Reshaping a nanobody along a strand of a bacterial glyoxalase-family protein

The starting design was a 126-residue nanobody that lay with its third binding loop, CDR3, along a beta strand of its target, a bacterial protein of the glyoxalase/bleomycin resistance protein/dioxygenase superfamily. Every structure and outcome here was computed, and none was measured.

Target sequence: MQAHLRIARPVSDLSRVESMYCAALSLIVLAKFQDHQGFDGLMLGRSGMDYHFEFTQCREHPVAPTPTREDLLVFYAPDRVEWQSTCDRLAESGFVCVASLNPYWDVSGKTFEDHDGYRIVLQNSAWPS

Starting nanobody: EVQLLESGGGLVQPGGSLRLSCAASGFTFSSSGMSWVRQAPGKGPEWVSGINAGGSEIYYADSVQGRFTISRDNSKNTLYLQMNSLRAEDTAVYYCARGLIVVVDSRYWDGLGLSRGQGTLVTVSS

Here is the predicted structure of the unmutated complex.
């Protein structure tokens, strides 16, 4: 299957997510909506990428973010300079660098957790290798 | 039950003007943002404009910026779209929709799930 990936997540703070994810991952706002069938939302991405984020809040039935420590988004950044720069932006934008629950992810990468507990792993390797 | 009734469409020559209206009921209009969306024959929905509940935030698609003006009258539960300098490419069925929608990249908005009316046809004939 060749398909575009939408990563849909409930969040506690849309403006904070916007600032953090745009700064850390060099994303832009693609769309916003308010009260679209009871949801407020924000789409972040970049032109030409095969993925984007959709972050939402449900007005009538708030959905608490409940990711486990093993619910990961993994980005492979083989260039060391770019990998380090992205790690720095993740930390500077408000993600916390944490030890991964699965130590495999700490061998060639770093794990970052946002304020809702969502985790990003940034691997300094290619995929496929 | 949300009800939206668009009106004011018709046949107009290029360069002409039309004013569309949308009568709203079944929700608290003054607390809801509203949008205009259009659909040309054989094409998917296209976001046109959005306005917040108080009318202080107004947004337009690039294709209509400077030619169309969205407004609302919360005392009459009515949304408006003033369309000036109409072009052939403005030919479409125009829908009002509940909710403030702002589209920066049209590839990431498909128009699904809109709470909208039946629409009003605007035909711009050269």

Residues are numbered sequentially along each chain, without an antibody scheme. The binder's Leu100 and Val102 made backbone hydrogen bonds with target Gln34 and Lys32 respectively, while its Val104 and Asp105 paired with target Leu30. Binder Tyr108 also rested against that leucine. Farther along, binder Arg98 formed a salt bridge with target Asp35. This design was the initial running best, and each mutant was built on the running best of the moment and compared with it. All swaps were in the binder.

The first mutant combined Gly99Asn and Gly113Leu in CDR3, and computed binding went up. Gly99 had only brushed the target, whereas Asn99 paired backbones with target Gln34, hydrogen-bonded to the backbone of Asp35 and packed against Asp35 and His36. Leu113 gave up glycine's bond to target Gln37 and found no steady partner. The pose shifted, costing the Arg98 salt bridge and Leu100's hold on target Gln34, but binder Ser31 gained a backbone bond to target Arg59, and binder Gly33 and Ala53 gained bonds to target Gln34. The contacts point to Asn99, although neither swap was tested alone. Both were carried forward.

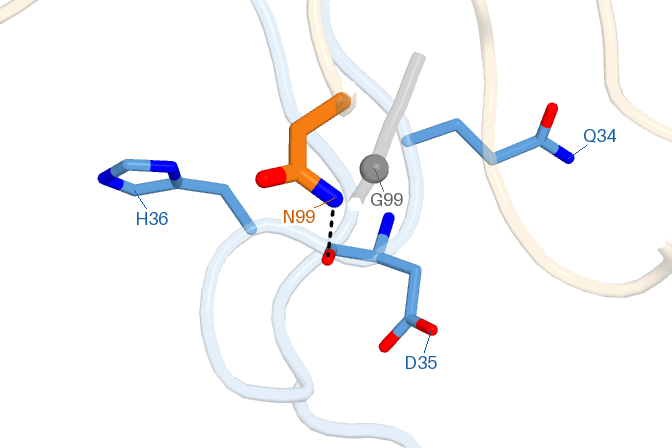
Gly99Asn beside target Gln34, Asp35 and His36, with the old side chain in gray, the new one in orange and target residues in blue. Here and below, any dashes link polar atoms that lie close in one sampled model; the text follows the consensus of the predictions, so the two can differ.

Asn99Gly with Tyr108Gly gave a large predicted loss. These swaps stripped away the side chains that had lain against target Asp35 and His36 at one end of the site and Leu30 at the other, and the nanobody could no longer be placed reliably. Glycine also makes a loop more flexible, which may have compounded the missing packing.

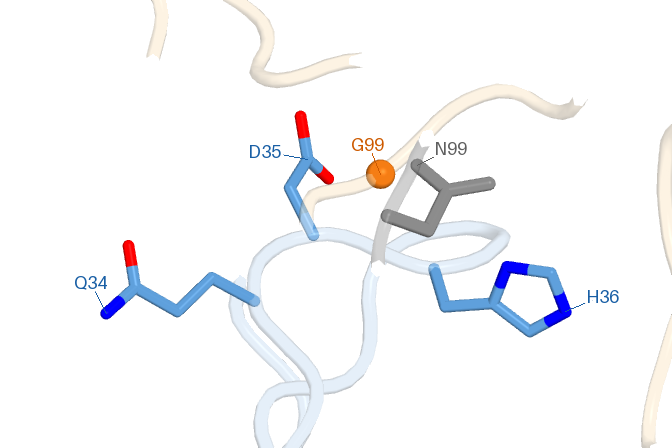
Asn99Gly with target Gln34, Asp35 and His36.

Leu100Asn and Tyr108Phe, both in CDR3, were together predicted to be strongly deleterious. Leu100 had only grazed target Lys32 and Phe33, and phenylalanine retains the ring that Tyr108 set against target Leu30. No dependable pose emerged, and the earlier contacts do not explain so large a drop.

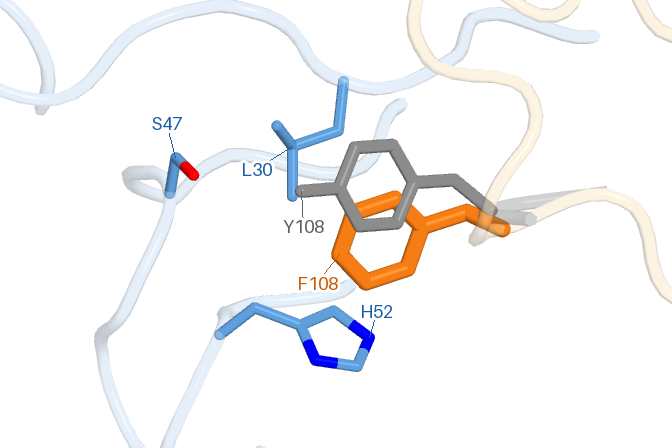
Tyr108Phe near target Leu30, Ser47 and His52.

A mutant carrying Gly33Gln in CDR1 and Val103Trp in CDR3 badly underperformed in silico. Binder Gly33 had shared a backbone hydrogen bond with target Gln34, and Val103 had sat against target Ala31. Both replacements are much bulkier and could have kept the backbones apart, though the mutant's position was too uncertain to confirm this.

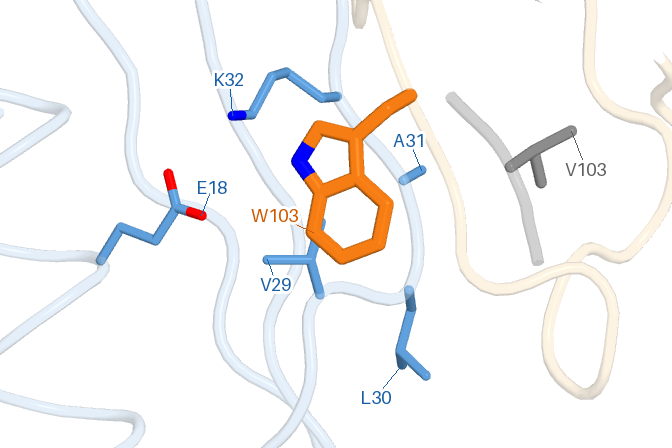
Val103Trp laid onto the earlier pose, with target Glu18 and Val29 through Lys32.

With Ser32His in CDR1 and Tyr59Arg in CDR2, predicted binding was sharply reduced. Binder Ser32 had made glancing contact with target Gln34 and Asp35, while binder Tyr59 had hydrogen-bonded to target Lys32. An arginine there could have brought positive charge close to the positive lysine. Without a trustworthy pose, that repulsion could not be separated from any crowding by the histidine.

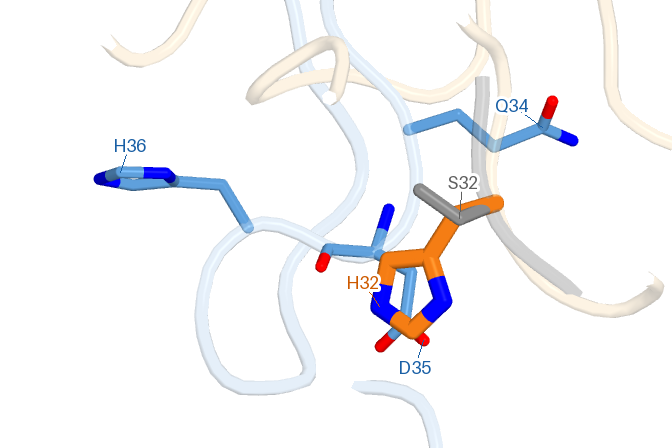
Ser32His overlaid on the earlier pose beside target Gln34, Asp35 and His36.

Next came Gly33His with Ile101Tyr, and computed binding went far down. Ile101, in CDR3, had paired with the backbone of target Lys32 and lain across Lys32, Phe33 and Gln34, while binder Gly33 had bonded to that same glutamine. The new contacts could not be read with confidence. As with Gly33Gln, a side chain may have been added where there was little room, but this mutant alone could not tell the two swaps apart.

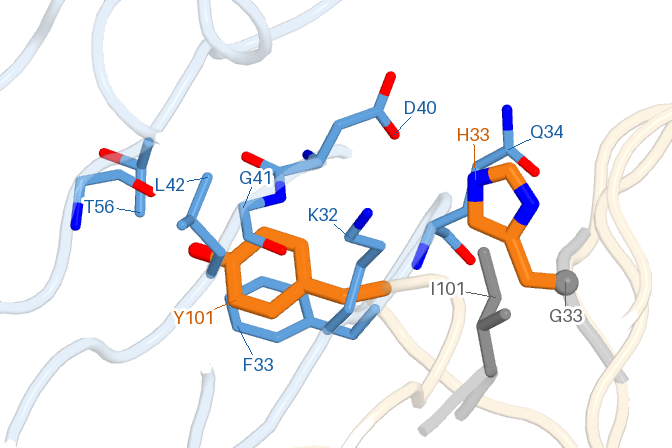
Ile101Tyr and Gly33His laid onto the earlier pose, among target residues including Lys32, Phe33 and Gln34.

Combining Ser31Asn in CDR1 with Leu100Met in CDR3 produced a large predicted loss. Binder Ser31 had bonded to target Arg59 through its backbone, which asparagine could in principle also do, and Leu100 had hardly met the target. The mutant had no reliable pose, and these contacts leave the result unexplained.

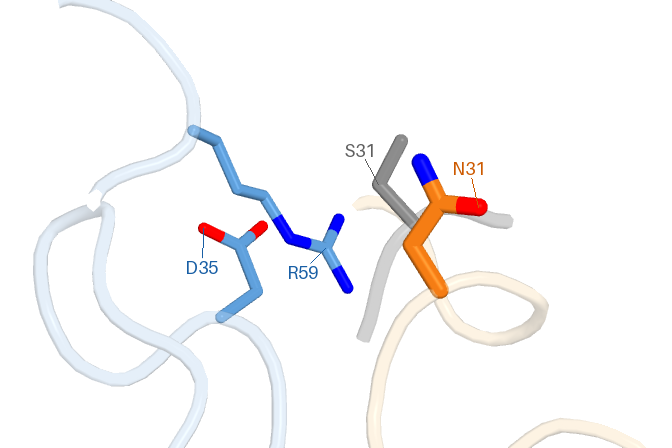
Ser31Asn with target Asp35 and Arg59.

Pairing Ile101Tyr with Val102Leu brought a predicted gain. Tyr101 preserved isoleucine's backbone bond and its packing across target Lys32, Phe33 and Gln34. Leu102 kept valine's backbone bond and packing with target Lys32 and also reached Val29, plausibly because its hydrophobic side chain is longer. Binder Tyr59 now leaned on the lysine as well. Both swaps entered the running best. Since tyrosine was accommodated here, Gly33His looked the likelier cause of the earlier loss with Ile101Tyr.

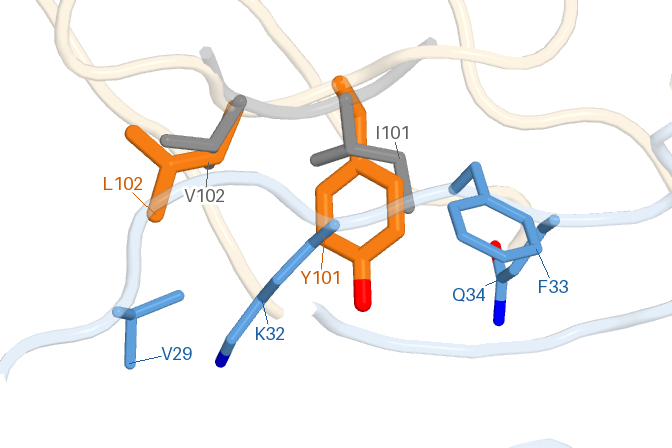
Ile101Tyr and Val102Leu with target Val29, Lys32, Phe33 and Gln34.

Ser31Arg with Leu102Ile greatly reduced predicted binding. Binder Arg31 kept the backbone bond to target Arg59 but also lay against it, putting like charges close together. Ile102 held on to target Lys32 while touching Ala31 in place of Val29. Binder Tyr59 lost its hold on the lysine, and binder Val103 came off target Ala31. Charge repulsion and disturbed packing may both have contributed.

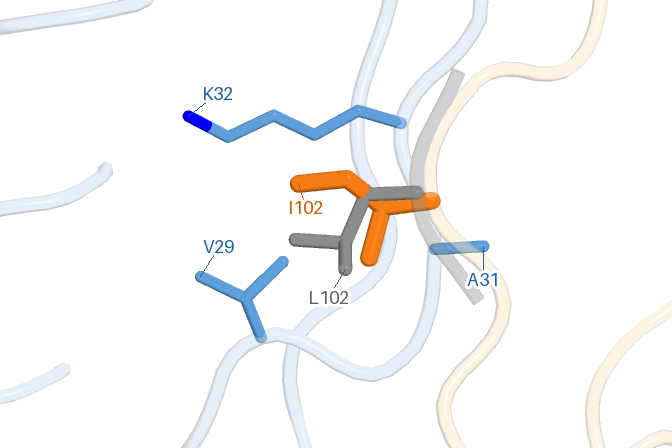
Leu102Ile with target Val29, Ala31 and Lys32.

Glu57Ser in CDR2 and Leu102Arg were predicted to be highly deleterious as a pair. Glu57 had formed a salt bridge with target Lys32, and Leu102 had covered that lysine and target Val29. No pose was convincing, but removing a negative charge and adding a positive one probably made the surroundings less welcoming to the lysine.

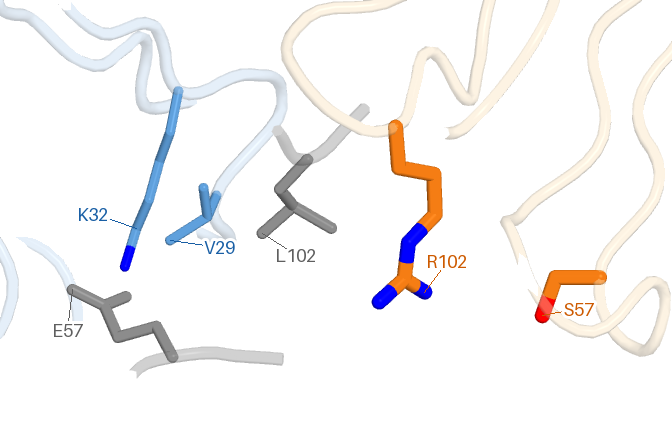
Leu102Arg and Glu57Ser beside target Val29 and Lys32.

With Gly33Ala and Leu100Phe, computed binding fell steeply. In the running best, binder Gly33 only skimmed target Gln34, and Leu100 only skimmed target Ala31, Lys32 and Phe33. The mutant's placement was uncertain. Both swaps add bulk, so light contact may not have meant spare room.

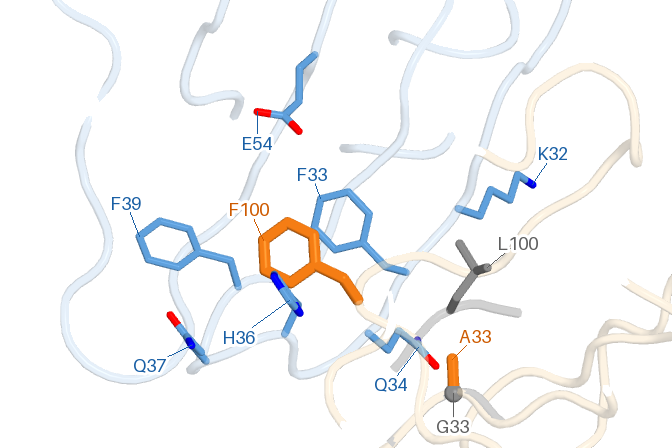
Leu100Phe and Gly33Ala overlaid on the earlier pose, with target residues including Lys32, Phe33 and Gln34.

Ser31Lys with Leu102Ile underperformed in silico by a wide margin. It again put a positive side chain at the position bonded to target Arg59 and replaced the leucine that reached target Val29. This time no credible pose formed. Because both positive swaps at 31 came with Ile102, their share of the loss remained unknown.

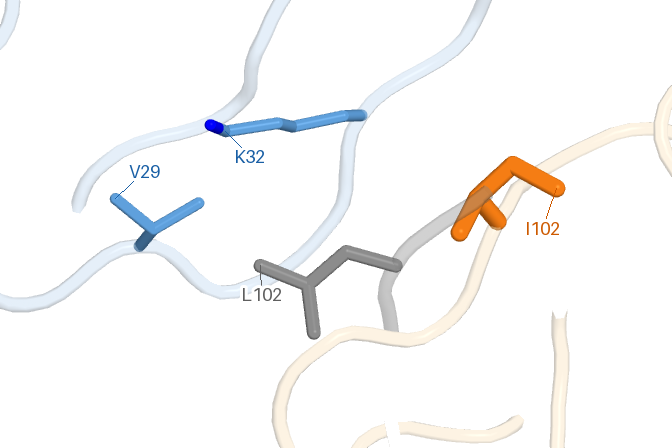
Leu102Ile next to target Val29 and Lys32.

Ser31Asn and Asn99Leu led to a large predicted loss. Leucine is close to asparagine in size, but its side chain cannot make the hydrogen bond that Asn99 offered to the backbone of target Asp35. That is a plausible cause, although the new geometry was unresolved and Ser31Asn, beside target Arg59, had appeared in an earlier loss too.

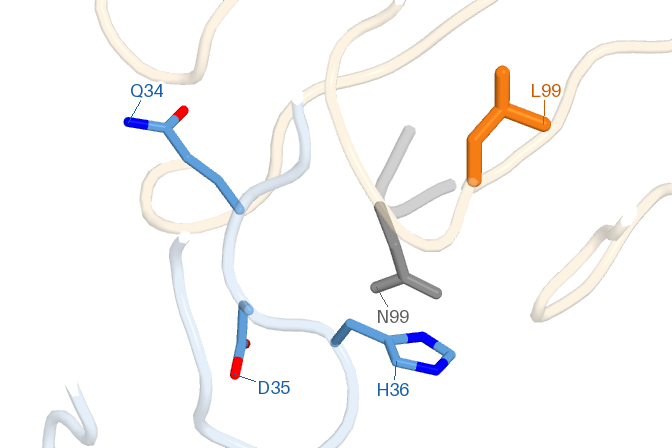
Asn99Leu laid onto the earlier pose, with target Gln34, Asp35 and His36.

For Leu100Glu with Leu102Val, predicted binding was much reduced. Returning to valine probably gave up the reach to target Val29, while glutamate introduced a charge where leucine had lightly touched target Ala31 through Phe33. The nanobody had no well-defined placement. Earlier designs had docked with Val102, which casts some suspicion on the glutamate.

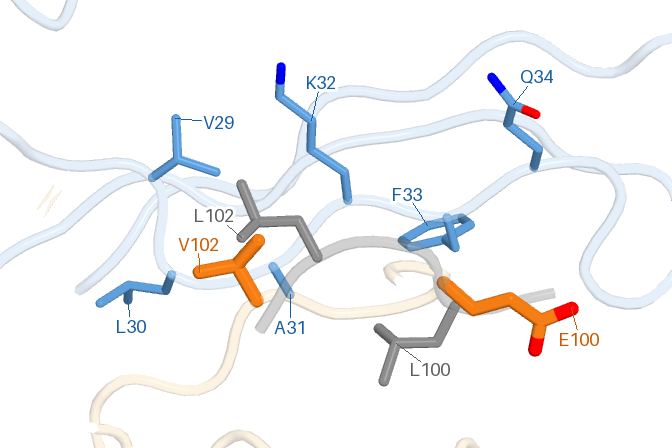
Leu102Val and Leu100Glu along target Val29 through Gln34.

Tyr101Arg and Val104Asp sent computed binding sharply down. Tyr101 had spanned target Lys32 to Gln34, and Val104 had both paired with and packed against target Leu30. The new contacts were uncertain, but charged groups are costly to shield from water and probably suited these packing positions poorly.

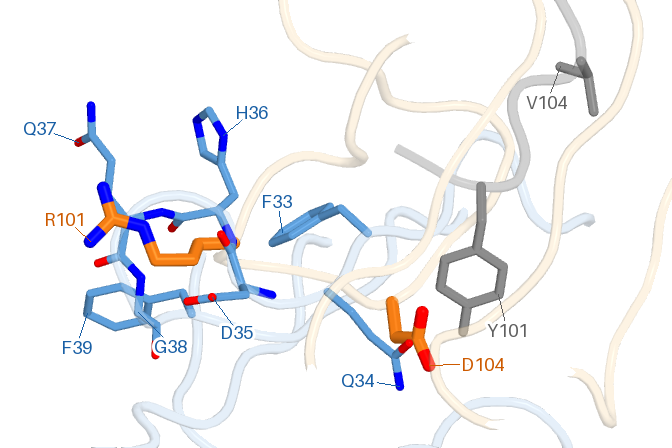
Tyr101Arg and Val104Asp overlaid on the earlier pose, with target Phe33 through Phe39.

The combination of Tyr101His and Leu102Met was predicted to be very deleterious. Histidine offers a smaller, more polar ring to target Lys32, Phe33 and Gln34, and methionine is more flexible than the leucine that met target Val29. No pose could be trusted, so a poorer fit is only an inference.

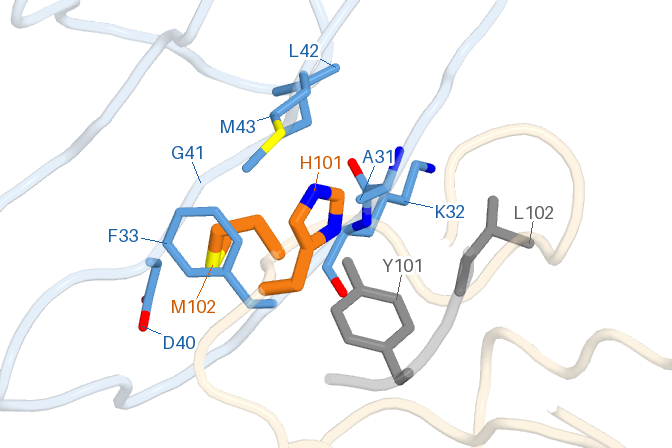
Tyr101His and Leu102Met laid onto the earlier pose, with target residues including Ala31, Lys32 and Phe33.

Tyr59Thr with Tyr101Arg heavily underperformed in silico. Both binder tyrosines had rested against target Lys32, with Tyr59 also hydrogen-bonding to it. The mutant settled into no clear arrangement. Threonine may have been too short to reach the lysine, and arginine may have repelled it.

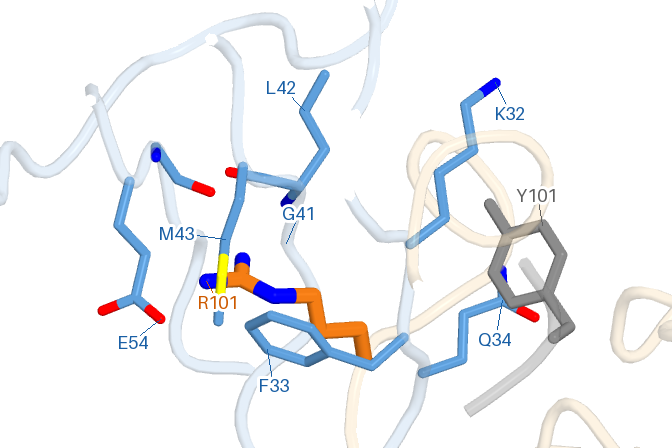
Tyr101Arg overlaid on the earlier pose, with target residues including Lys32, Phe33 and Gln34.

Tyr101Phe and Trp109Phe resulted in a large predicted loss. Trp109, in CDR3, had nestled against target Phe33, His36 and Met43, a patch that a smaller ring might not span. Position 101, facing target Lys32 to Gln34, lost only a hydroxyl. With no reliable pose, neither swap could be singled out, but keeping both residues aromatic was not enough.

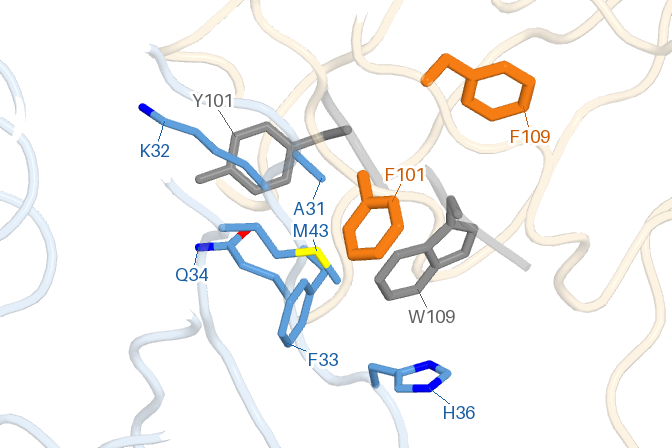
Tyr101Phe and Trp109Phe laid onto the earlier pose, with target Ala31 through Gln34, His36 and Met43.

The best design overall carried Gly99Asn, Ile101Tyr, Val102Leu and Gly113Leu. Its predicted binding was far better than that of the start, and its interface was modelled with moderate confidence.

Final nanobody: EVQLLESGGGLVQPGGSLRLSCAASGFTFSSSGMSWVRQAPGKGPEWVSGINAGGSEIYYADSVQGRFTISRDNSKNTLYLQMNSLRAEDTAVYYCARNLYLVVDSRYWDGLLLSRGQGTLVTVSS

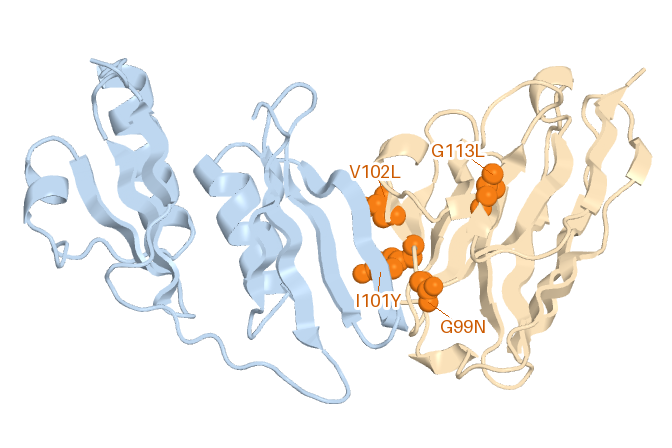
The whole final complex, with the target in pale blue, the binder in pale orange and side chains that differ from the start as orange spheres.

Against this target, the predictions favor a CDR3 that pairs its backbone with target Leu30, Lys32 and Gln34 through binder positions 104, 102, 101 and 99. They favor asparagine at 99 to bond to the backbone of target Asp35, tyrosine at 101 to lie across the strand, and leucine at 102 to reach target Val29. Compact hydrophobic valines at 103 and 104 cover target Ala31 and Leu30, while binder Tyr108 and Trp109 supply broad rings for target Leu30 and the Phe33, His36 and Met43 patch. From CDR2, acidic Glu57 and aromatic Tyr59 complement target Lys32.

The predictions argue against positive charge near target Lys32 or Arg59, charged residues along the paired stretch of CDR3, anything larger than glycine at binder position 33, and replacing Leu100 merely because its contacts look slight. Since the swaps always came in pairs, these preferences are inferred from combinations and remain tentative for any single position.